# Mutating a nanobody against an HMA domain-containing protein

The target was an HMA domain-containing protein from Candidatus Collierbacteria.

Target sequence, possibly one domain of the protein: MKINNLSFLINDMHCKSCIKIIEATLSEIPGVKITDSDFKKKTVSITYNIDTTTPEILINTIKEIGYKAEIV

Starting nanobody, numbered sequentially along the chain: EVQLQASGGGLVQPGGSLRLSCAASGITIEYYSMSWYRQAPGKQREVVATIFRSGRLLYQDSVEGRFTISRDMAKNTVYLQMNSLKPEDTAVYFCNALRPGSSVNSYWGQGTQVTVSS

This is the structural model for those sequences.
């Protein structure tokens, strides 16, 4: 099993509920775990299983719920 | 073709209640995370409530205890019961269906206007 780290900057989240929905939605993806989040810095960090998902799928998931993510 | 038809909006006084409905066709809601979002004039769209495929519920802090999201699998419909409405709840409300996985699919409904005013 191969695990990679990934951090997102999501500048357009504007409330604490935004970070909760982003975390919960990403957690629904098989092989994804939330490792850290910081509402003031607008960051969410995860680990993911490279066999089950990709950074592109993760960015697109965040986009589909209405937020823009940049890998940092 | 996938369609999410939102309805149930209207004008209501502060403290009143409304029930929004989102009737889905072209998908089976059981396989999607279903959400309500709202957008007030001049503001960014924000999530209000989500019911995940597992049945887990998540609410925006400002609506928790006042709003209830639910779904009816037989009618393929998602609801938002909105109680104790406040002027700040005034917005266009949209429903969303999301299926996260190896390929992401998301669908948005047209909005229904909710206005809370005396």
């Amino acid at each position: 099993m191969k695990i990679n780290n990934l951090s997102f900057l999501i500048n357009d989240m504007h409330c604490k509920s935004c970070i909760k929905i982003i975390e919960a939605t990403l957690s629904e993806i098989p092989g994804v775990k939330i490792t850290d989040s910081d509402f003031k810095k607008k960051t969410v960090s995860i680990t993911y299983n490279i066999d089950t998902t990709t950074p592109e799928i993760l960015i697109n998931t965040i986009k589909e719920i209405g937020y823009k993510a940049e890998i940092v | 073709e996938v369609q999410l038809q939102a309805s149930g909006g209207g004008l209501v006084q502060p403290g009143g209640s409304l029930r929004l409905s989102c009737a889905a066709s072209g998908i089976t809601i059981e396989y999607y995370s279903m959400s309500w979002y709202r957008q007030a004039p001049g503001k960014q769209r924000e999530v209000v409530a989500t019911i995940f495929r597992s049945g887990r519920l998540l609410y925006q802090d400002s609506v928790e205890g006042r709003f209830t999201i639910s779904r009816d699998m037989a009618k393929n419909t998602v609801y938002l019961q909105m109680n104790s409405l406040k002027p700040e709840d005034t917005a266009v409300y949209f429903c969303n269906a999301l299926r996260p996985g190896s390929s992401v699919n998301s669908y948005w409904g047209q909005g229904t206007q909710v206005t809370v005013s005396s």

All structures and outcomes below were computed from predictions of the binding interface, not measured.

## CDR2 and CDR3 side chains

Round 1 evaluated Y to L at position 59, and the resulting nanobody was predicted to bind about as tightly as the starting design, which remained the parent sequence. This CDR2 tyrosine had only grazed target S17 and K20, and leucine grazed S17 alone. Binder V104 also lost its packing against target E64. The aromatic ring seemed to contribute little to the interface.

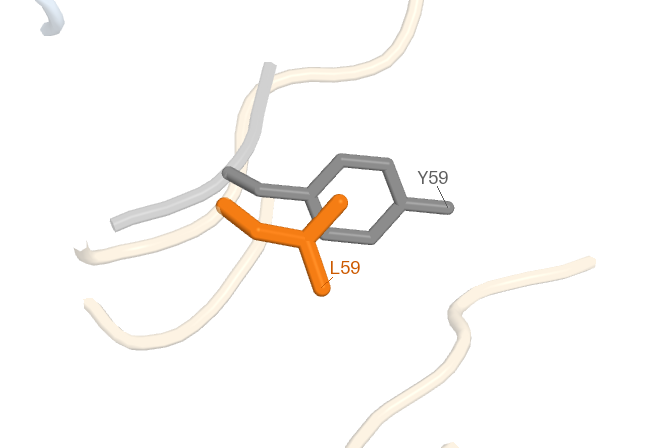
Y to L at position 59, with the old side chain gray and the new one orange; target residues, blue in close-ups, were too distant to be drawn here. Only one of the repeated predictions is pictured each time, with dashes for its possible hydrogen bonds; only those that persist from model to model count as bonds in the text.

In round 2, no effect on affinity was expected from S to T at position 102, and the parent sequence was retained. Serine and threonine at this CDR3 site both just brushed target I57, so the added methyl group apparently found nothing substantial to rest against.

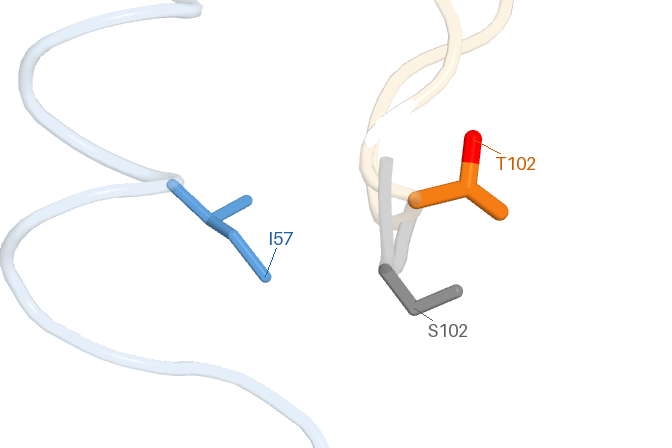
S to T at position 102, with target I57.

The round 3 variant, V to I at position 104, had a predicted affinity similar to that of the parent sequence and was not kept. Valine in CDR3 had packed against target T61 and E64, whereas isoleucine made no consistent contact in this background. The contacts did not explain why losing that packing cost so little.

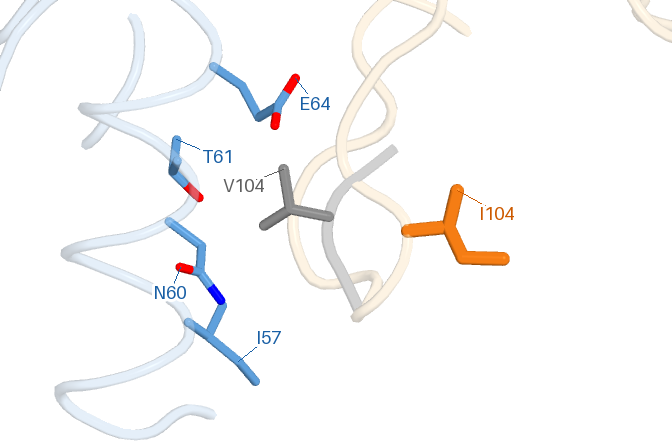
V to I at position 104, with target I57, N60, T61 and E64.

With N to R at position 96 in round 4, predicted binding held steady, and the parent sequence stood. The CDR3 asparagine had hardly reached target E64. Arginine packed against that glutamate, formed a salt bridge with it and hydrogen-bonded to its backbone. Elsewhere, binder S33 and R53 gained hydrogen bonds to target E28, and binder P100 gained packing on target T25.

There were losses too: binder Y37 no longer packed on target I65, and target S17 lost both its packing with binder Q60 and its hydrogen bond with the backbone of binder D61. Gains and losses may have cancelled, a reason to judge a new salt bridge alongside the rest of the interface.

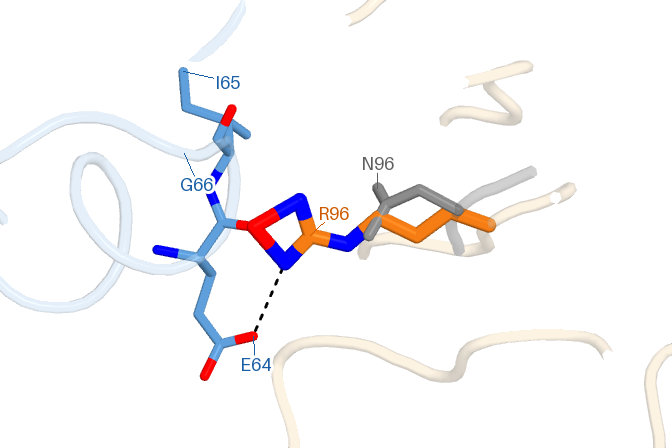
N to R at position 96, with target E64, I65 and G66.

In round 5, the model indicated that L to D at position 98 weakened the interface, and the mutation was dropped. The CDR3 leucine had lightly touched target T25, E64 and I65. The aspartate variant could not be placed reliably on the target, so its contacts were unknown. A carboxylate would plausibly be unwelcome between an acidic side chain and a hydrophobic one.

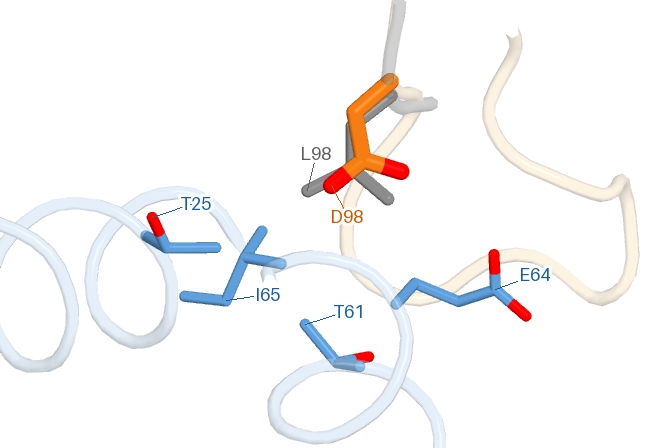
L to D at position 98, with target T25, T61, E64 and I65.

## The three CDR loops and the target helices

Round 6 tested S to I at position 33, giving a nanobody predicted to bind more tightly than the parent sequence. The CDR1 serine had made no lasting contact, while isoleucine packed against target E28. Binder F52 also gained packing on target T25, although binder Q60 lost its packing on target S17 and binder D61 its salt bridge with target K20.

Glutamate has a nonpolar stem beneath its charged tip, and the larger hydrophobic side chain probably covered surface there that serine had left open. I33 was carried forward in the new parent sequence.

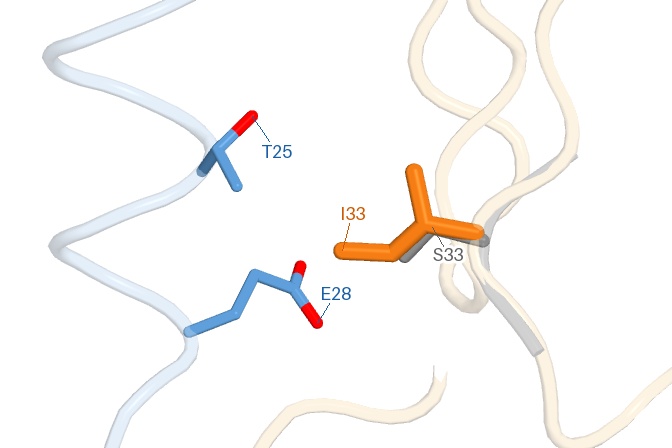
S to I at position 33, with target T25 and E28.

In round 7, the predicted effect of S to M at position 106 on affinity was detrimental, so serine stayed. This CDR3 residue had packed against target E64 and hydrogen-bonded to it. With methionine, the arrangement of the complex was uncertain. Losing a hydroxyl suited to the glutamate, adding a much longer side chain, or both could have been responsible.

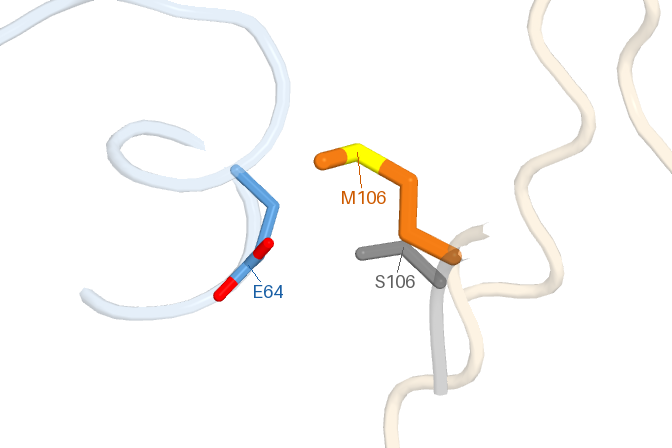
S to M at position 106, with target E64.

The round 8 variant, Y to F at position 59, roughly matched the parent sequence in computed affinity and was set aside. In this parent, Y59 had hydrogen-bonded to target S17 through its own backbone, whereas phenylalanine only skimmed target S17 and I21. Together with the earlier leucine, this suggested that neither the hydroxyl nor the ring was essential.

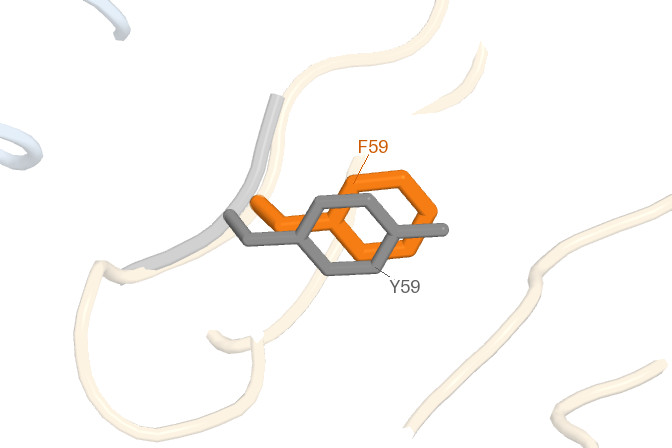
Y to F at position 59, with no target residue near enough to be drawn.

After R to G at position 53 in round 9, modelled binding was about level, and the parent sequence kept its arginine. Glycine removed this CDR2 residue's salt bridge with target E28 and made no stable contact of its own. Packing on target T25 passed from binder F52 to binder I33. The salt bridge appeared dispensable, perhaps because pairing the charges barely repaid the cost of drawing them away from water.

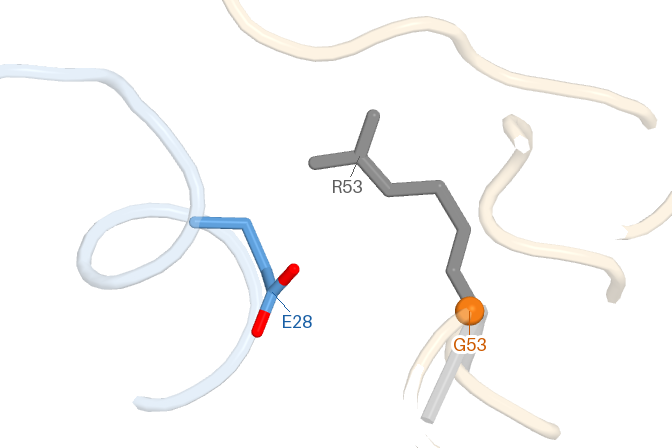
R to G at position 53, with target E28.

## Along the target from K20 to P30

In round 10, the model indicated that P to V at position 100 strengthened the interface. The CDR3 proline had packed only on target I29. Valine kept that contact and added target E28 and T61, reaching both helices at the binding site. Its branched, nonpolar side chain probably fitted between them better, though releasing proline's backbone constraint may also have helped. V100 joined I33 in the parent sequence.

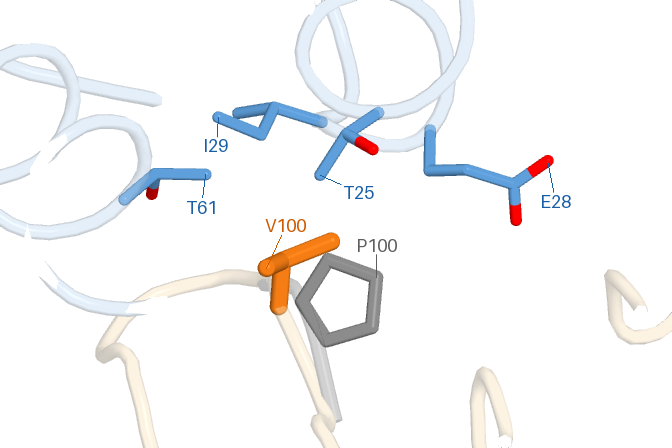
P to V at position 100, with target T25, E28, I29 and T61.

Round 11 examined F to E at position 52, and the result was a predicted looser binder than the parent sequence. The CDR2 phenylalanine had lain against target A24, T25 and E28. Glutamate gave up that packing and brought a negative charge close to target E28, both likely sources of the decline. Binder I33 picked up contact with target T25, evidently without making up the difference, and the mutation was discarded.

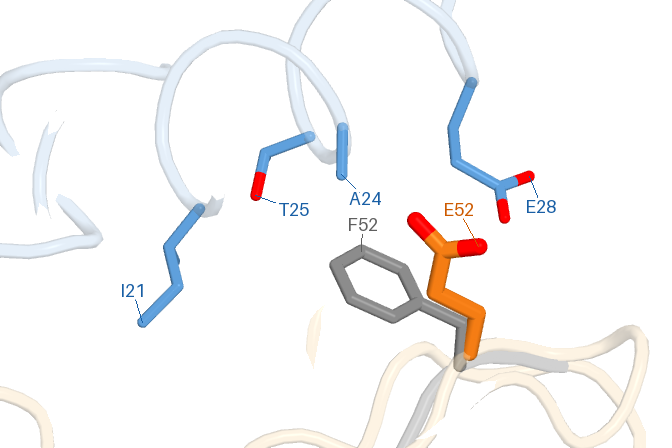
F to E at position 52, with target I21, A24, T25 and E28.

In round 12, the expected effect of L to V at position 58 on affinity was negligible, leaving the parent sequence unchanged. Both side chains packed from CDR2 against target K20 and I21, and binder V104 gained contact with target T61. A shorter hydrophobic residue seemed sufficient to cover this patch.

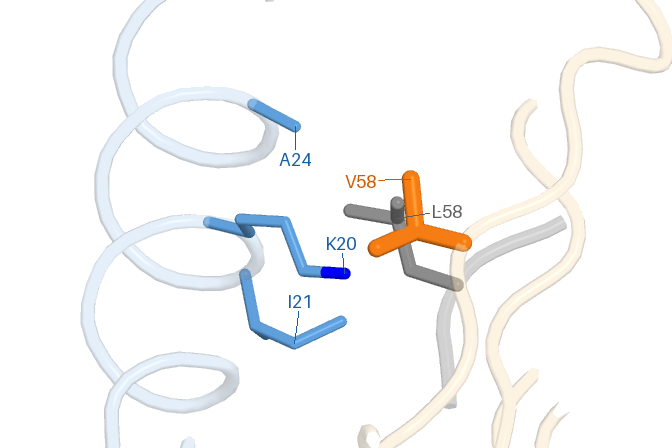
L to V at position 58, with target K20, I21 and A24.

The round 13 variant, V to R at position 100, had far lower predicted affinity than the parent sequence and was rejected. Valine had nestled against target E28, I29 and T61, but arginine yielded no dependable model of the complex. Although target E28 offered an opposite charge, a long, charged side chain probably suited this spot much less than a compact, nonpolar one.

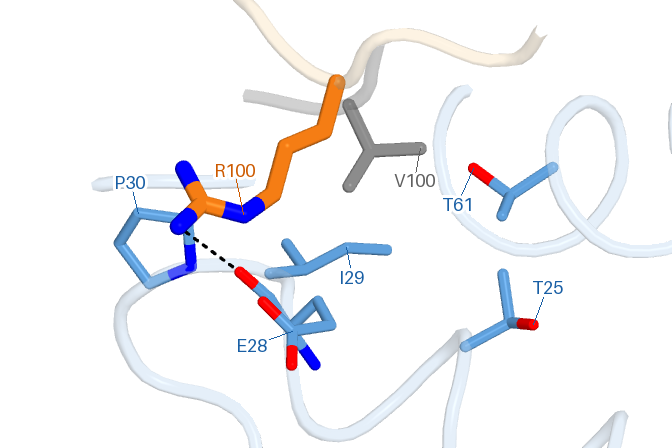
V to R at position 100, with target T25, E28, I29, P30 and T61.

With F to L at position 52 in round 14, predicted binding held steady, and phenylalanine remained in the parent sequence. Leucine preserved the packing on target A24 and E28 but not on T25, while binder V104 exchanged contact with target N60 for T61. Set beside the glutamate result, this suggested that position 52 needed hydrophobic bulk, which did not have to be aromatic.

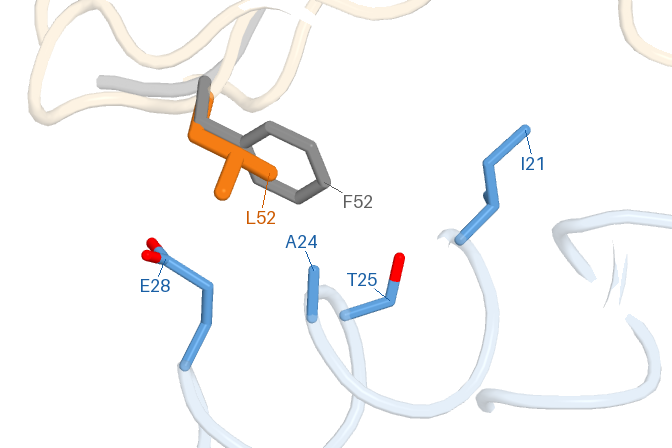
F to L at position 52, with target I21, A24, T25 and E28.

In round 15, L to D at position 58 weakened the modelled interface and was not adopted. Leucine had packed on target K20 and I21, whereas aspartate kept only I21 and formed no salt bridge with the lysine. Since valine had been tolerated, the useful interaction was probably nonpolar contact with the isoleucine and the lysine's hydrocarbon stem.

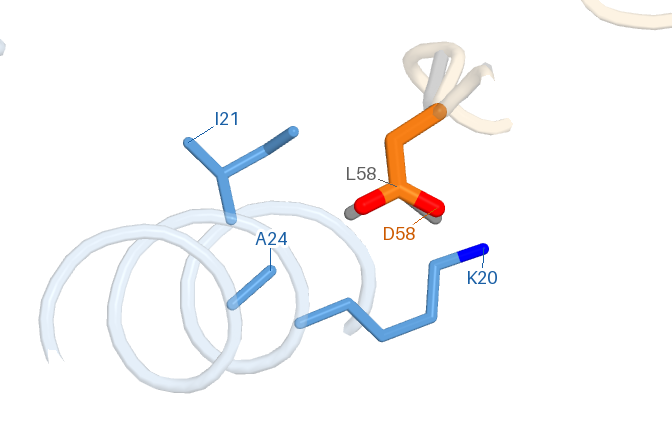
L to D at position 58, with target K20, I21 and A24.

## The target helix from I57 to I65 and the interface margins

Round 16 returned to V to I at position 104, and the nanobody was predicted to bind far more tightly than the parent sequence. Valine had been packing on target N60 and E64, and isoleucine packed on target I57 and N60, gaining a hydrophobic partner. Binder W108 formed a hydrogen bond with target E64, and binder R53 added packing and a backbone hydrogen bond with target E28. Binder Y37 lost its hydrogen bond to the backbone of target I65.

The same mutation had been neutral in round 3, before I33 and V100 were present. Those residues may have seated CDR3 so that the extra carbon could reach target I57, but their roles were not separated. I104 entered the parent sequence.

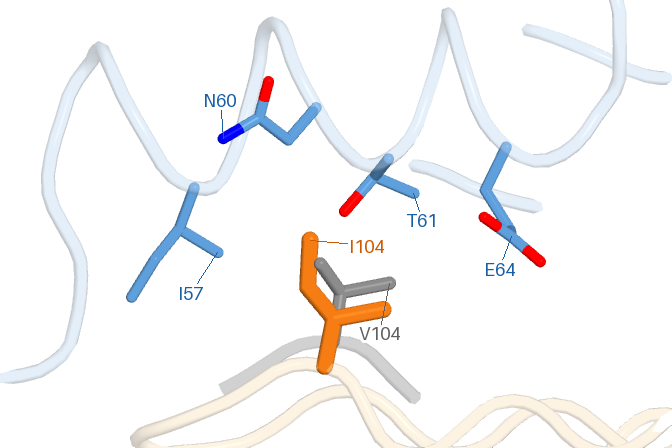
V to I at position 104, with target I57, N60, T61 and E64.

In round 17, L to T at position 57 had no appreciable effect on predicted affinity and was not carried forward. Neither residue at this CDR2 position engaged the target consistently, which probably explained the tolerance. The backbone of binder D61 lost its hydrogen bond to target S17 at no evident cost.

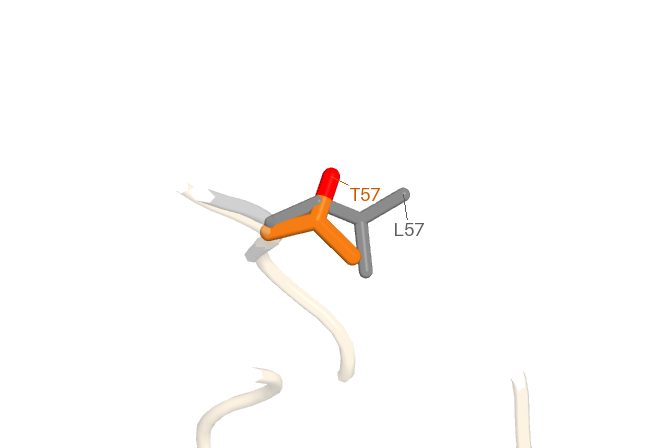
L to T at binder position 57, with no target residue close enough to be shown.

The round 18 variant, L to F at position 98, fell far below the parent sequence in computed affinity, so leucine was retained. Where leucine had only brushed target T25, E64 and I65, phenylalanine packed against them and against T61. However, binder F52 lost its packing on target T25, and binder R53 lost its packing and backbone hydrogen bond with target E28. The ring may have acted as a wedge, gaining local contact while lifting CDR2 from its place.

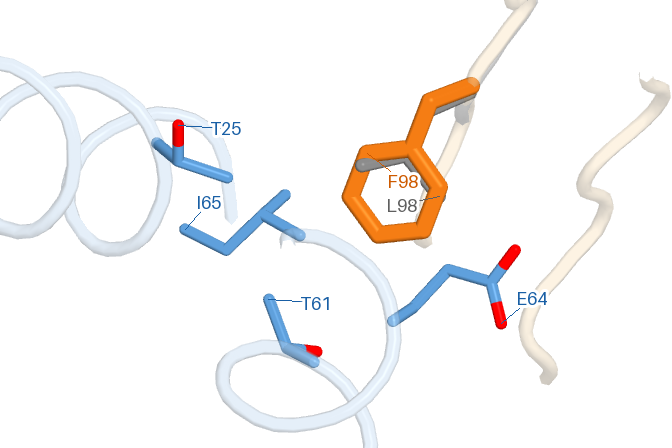
L to F at position 98, with target T25, T61, E64 and I65.

With G to T at position 101 in round 19, predicted binding improved over the parent sequence, and the mutation was kept. Both glycine and threonine made only glancing contact with target P30, T52 and I57, so the contacts did not explain the gain. One possibility was that threonine, which permits fewer backbone conformations, steadied CDR3.

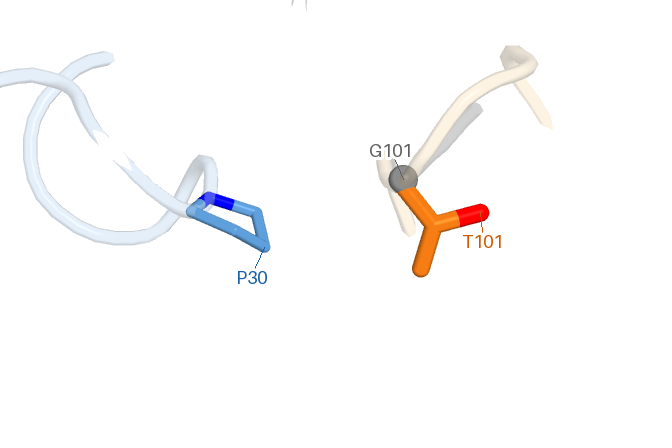
G to T at position 101, with target P30.

## The whole interface

The best design carried S to I at position 33, P to V at position 100, G to T at position 101 and V to I at position 104. It was predicted to bind far better than the starting nanobody, and its interface was modelled with confidence.

Final sequence: EVQLQASGGGLVQPGGSLRLSCAASGITIEYYIMSWYRQAPGKQREVVATIFRSGRLLYQDSVEGRFTISRDMAKNTVYLQMNSLKPEDTAVYFCNALRVTSSINSYWGQGTQVTVSS

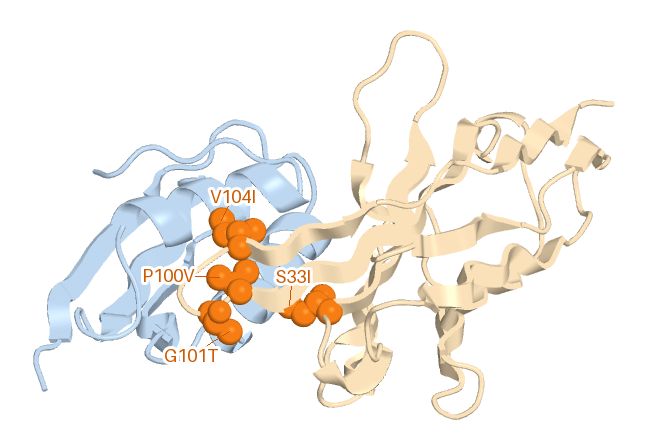
The final complex, with the target pale blue, the binder pale orange and the side chains that differ from the start shown as orange spheres.

The predictions favored moderately sized hydrophobic side chains laid against the target's helices. Binder I33 and F52 covered target T25 and E28, with leucine an acceptable alternative at position 52. Leucine or valine at binder position 58 suited target K20 and I21. In CDR3, the preferred residues were valine at 100 against target I29 and T61 and, once I33 and V100 were present, isoleucine at 104 against target I57 and N60. Threonine was favored over glycine at 101, for reasons that remained unclear.

Polar contacts accompanied this packing, and the small hydroxyl-bearing S106 of the binder was preferred to methionine beside target E64. Binder R53 paired with target E28, although it had been dispensable in an earlier parent sequence. In the binder's framework, Y37 and V47 packed on target I65 and I21 respectively, Q60 and D61 hydrogen-bonded around target S17, and W108 hydrogen-bonded to target E64. These framework positions were never mutated, so their importance was untested. Binder positions 57, 59 and 102 were indifferent to the substitutions tried.

The predictions disfavored charged residues at the binder's hydrophobic positions 52, 58, 98 and 100, even where the target offered an opposite charge nearby. They also disfavored added bulk at positions 98 and 106, where leucine and serine remained the best choices among those tried.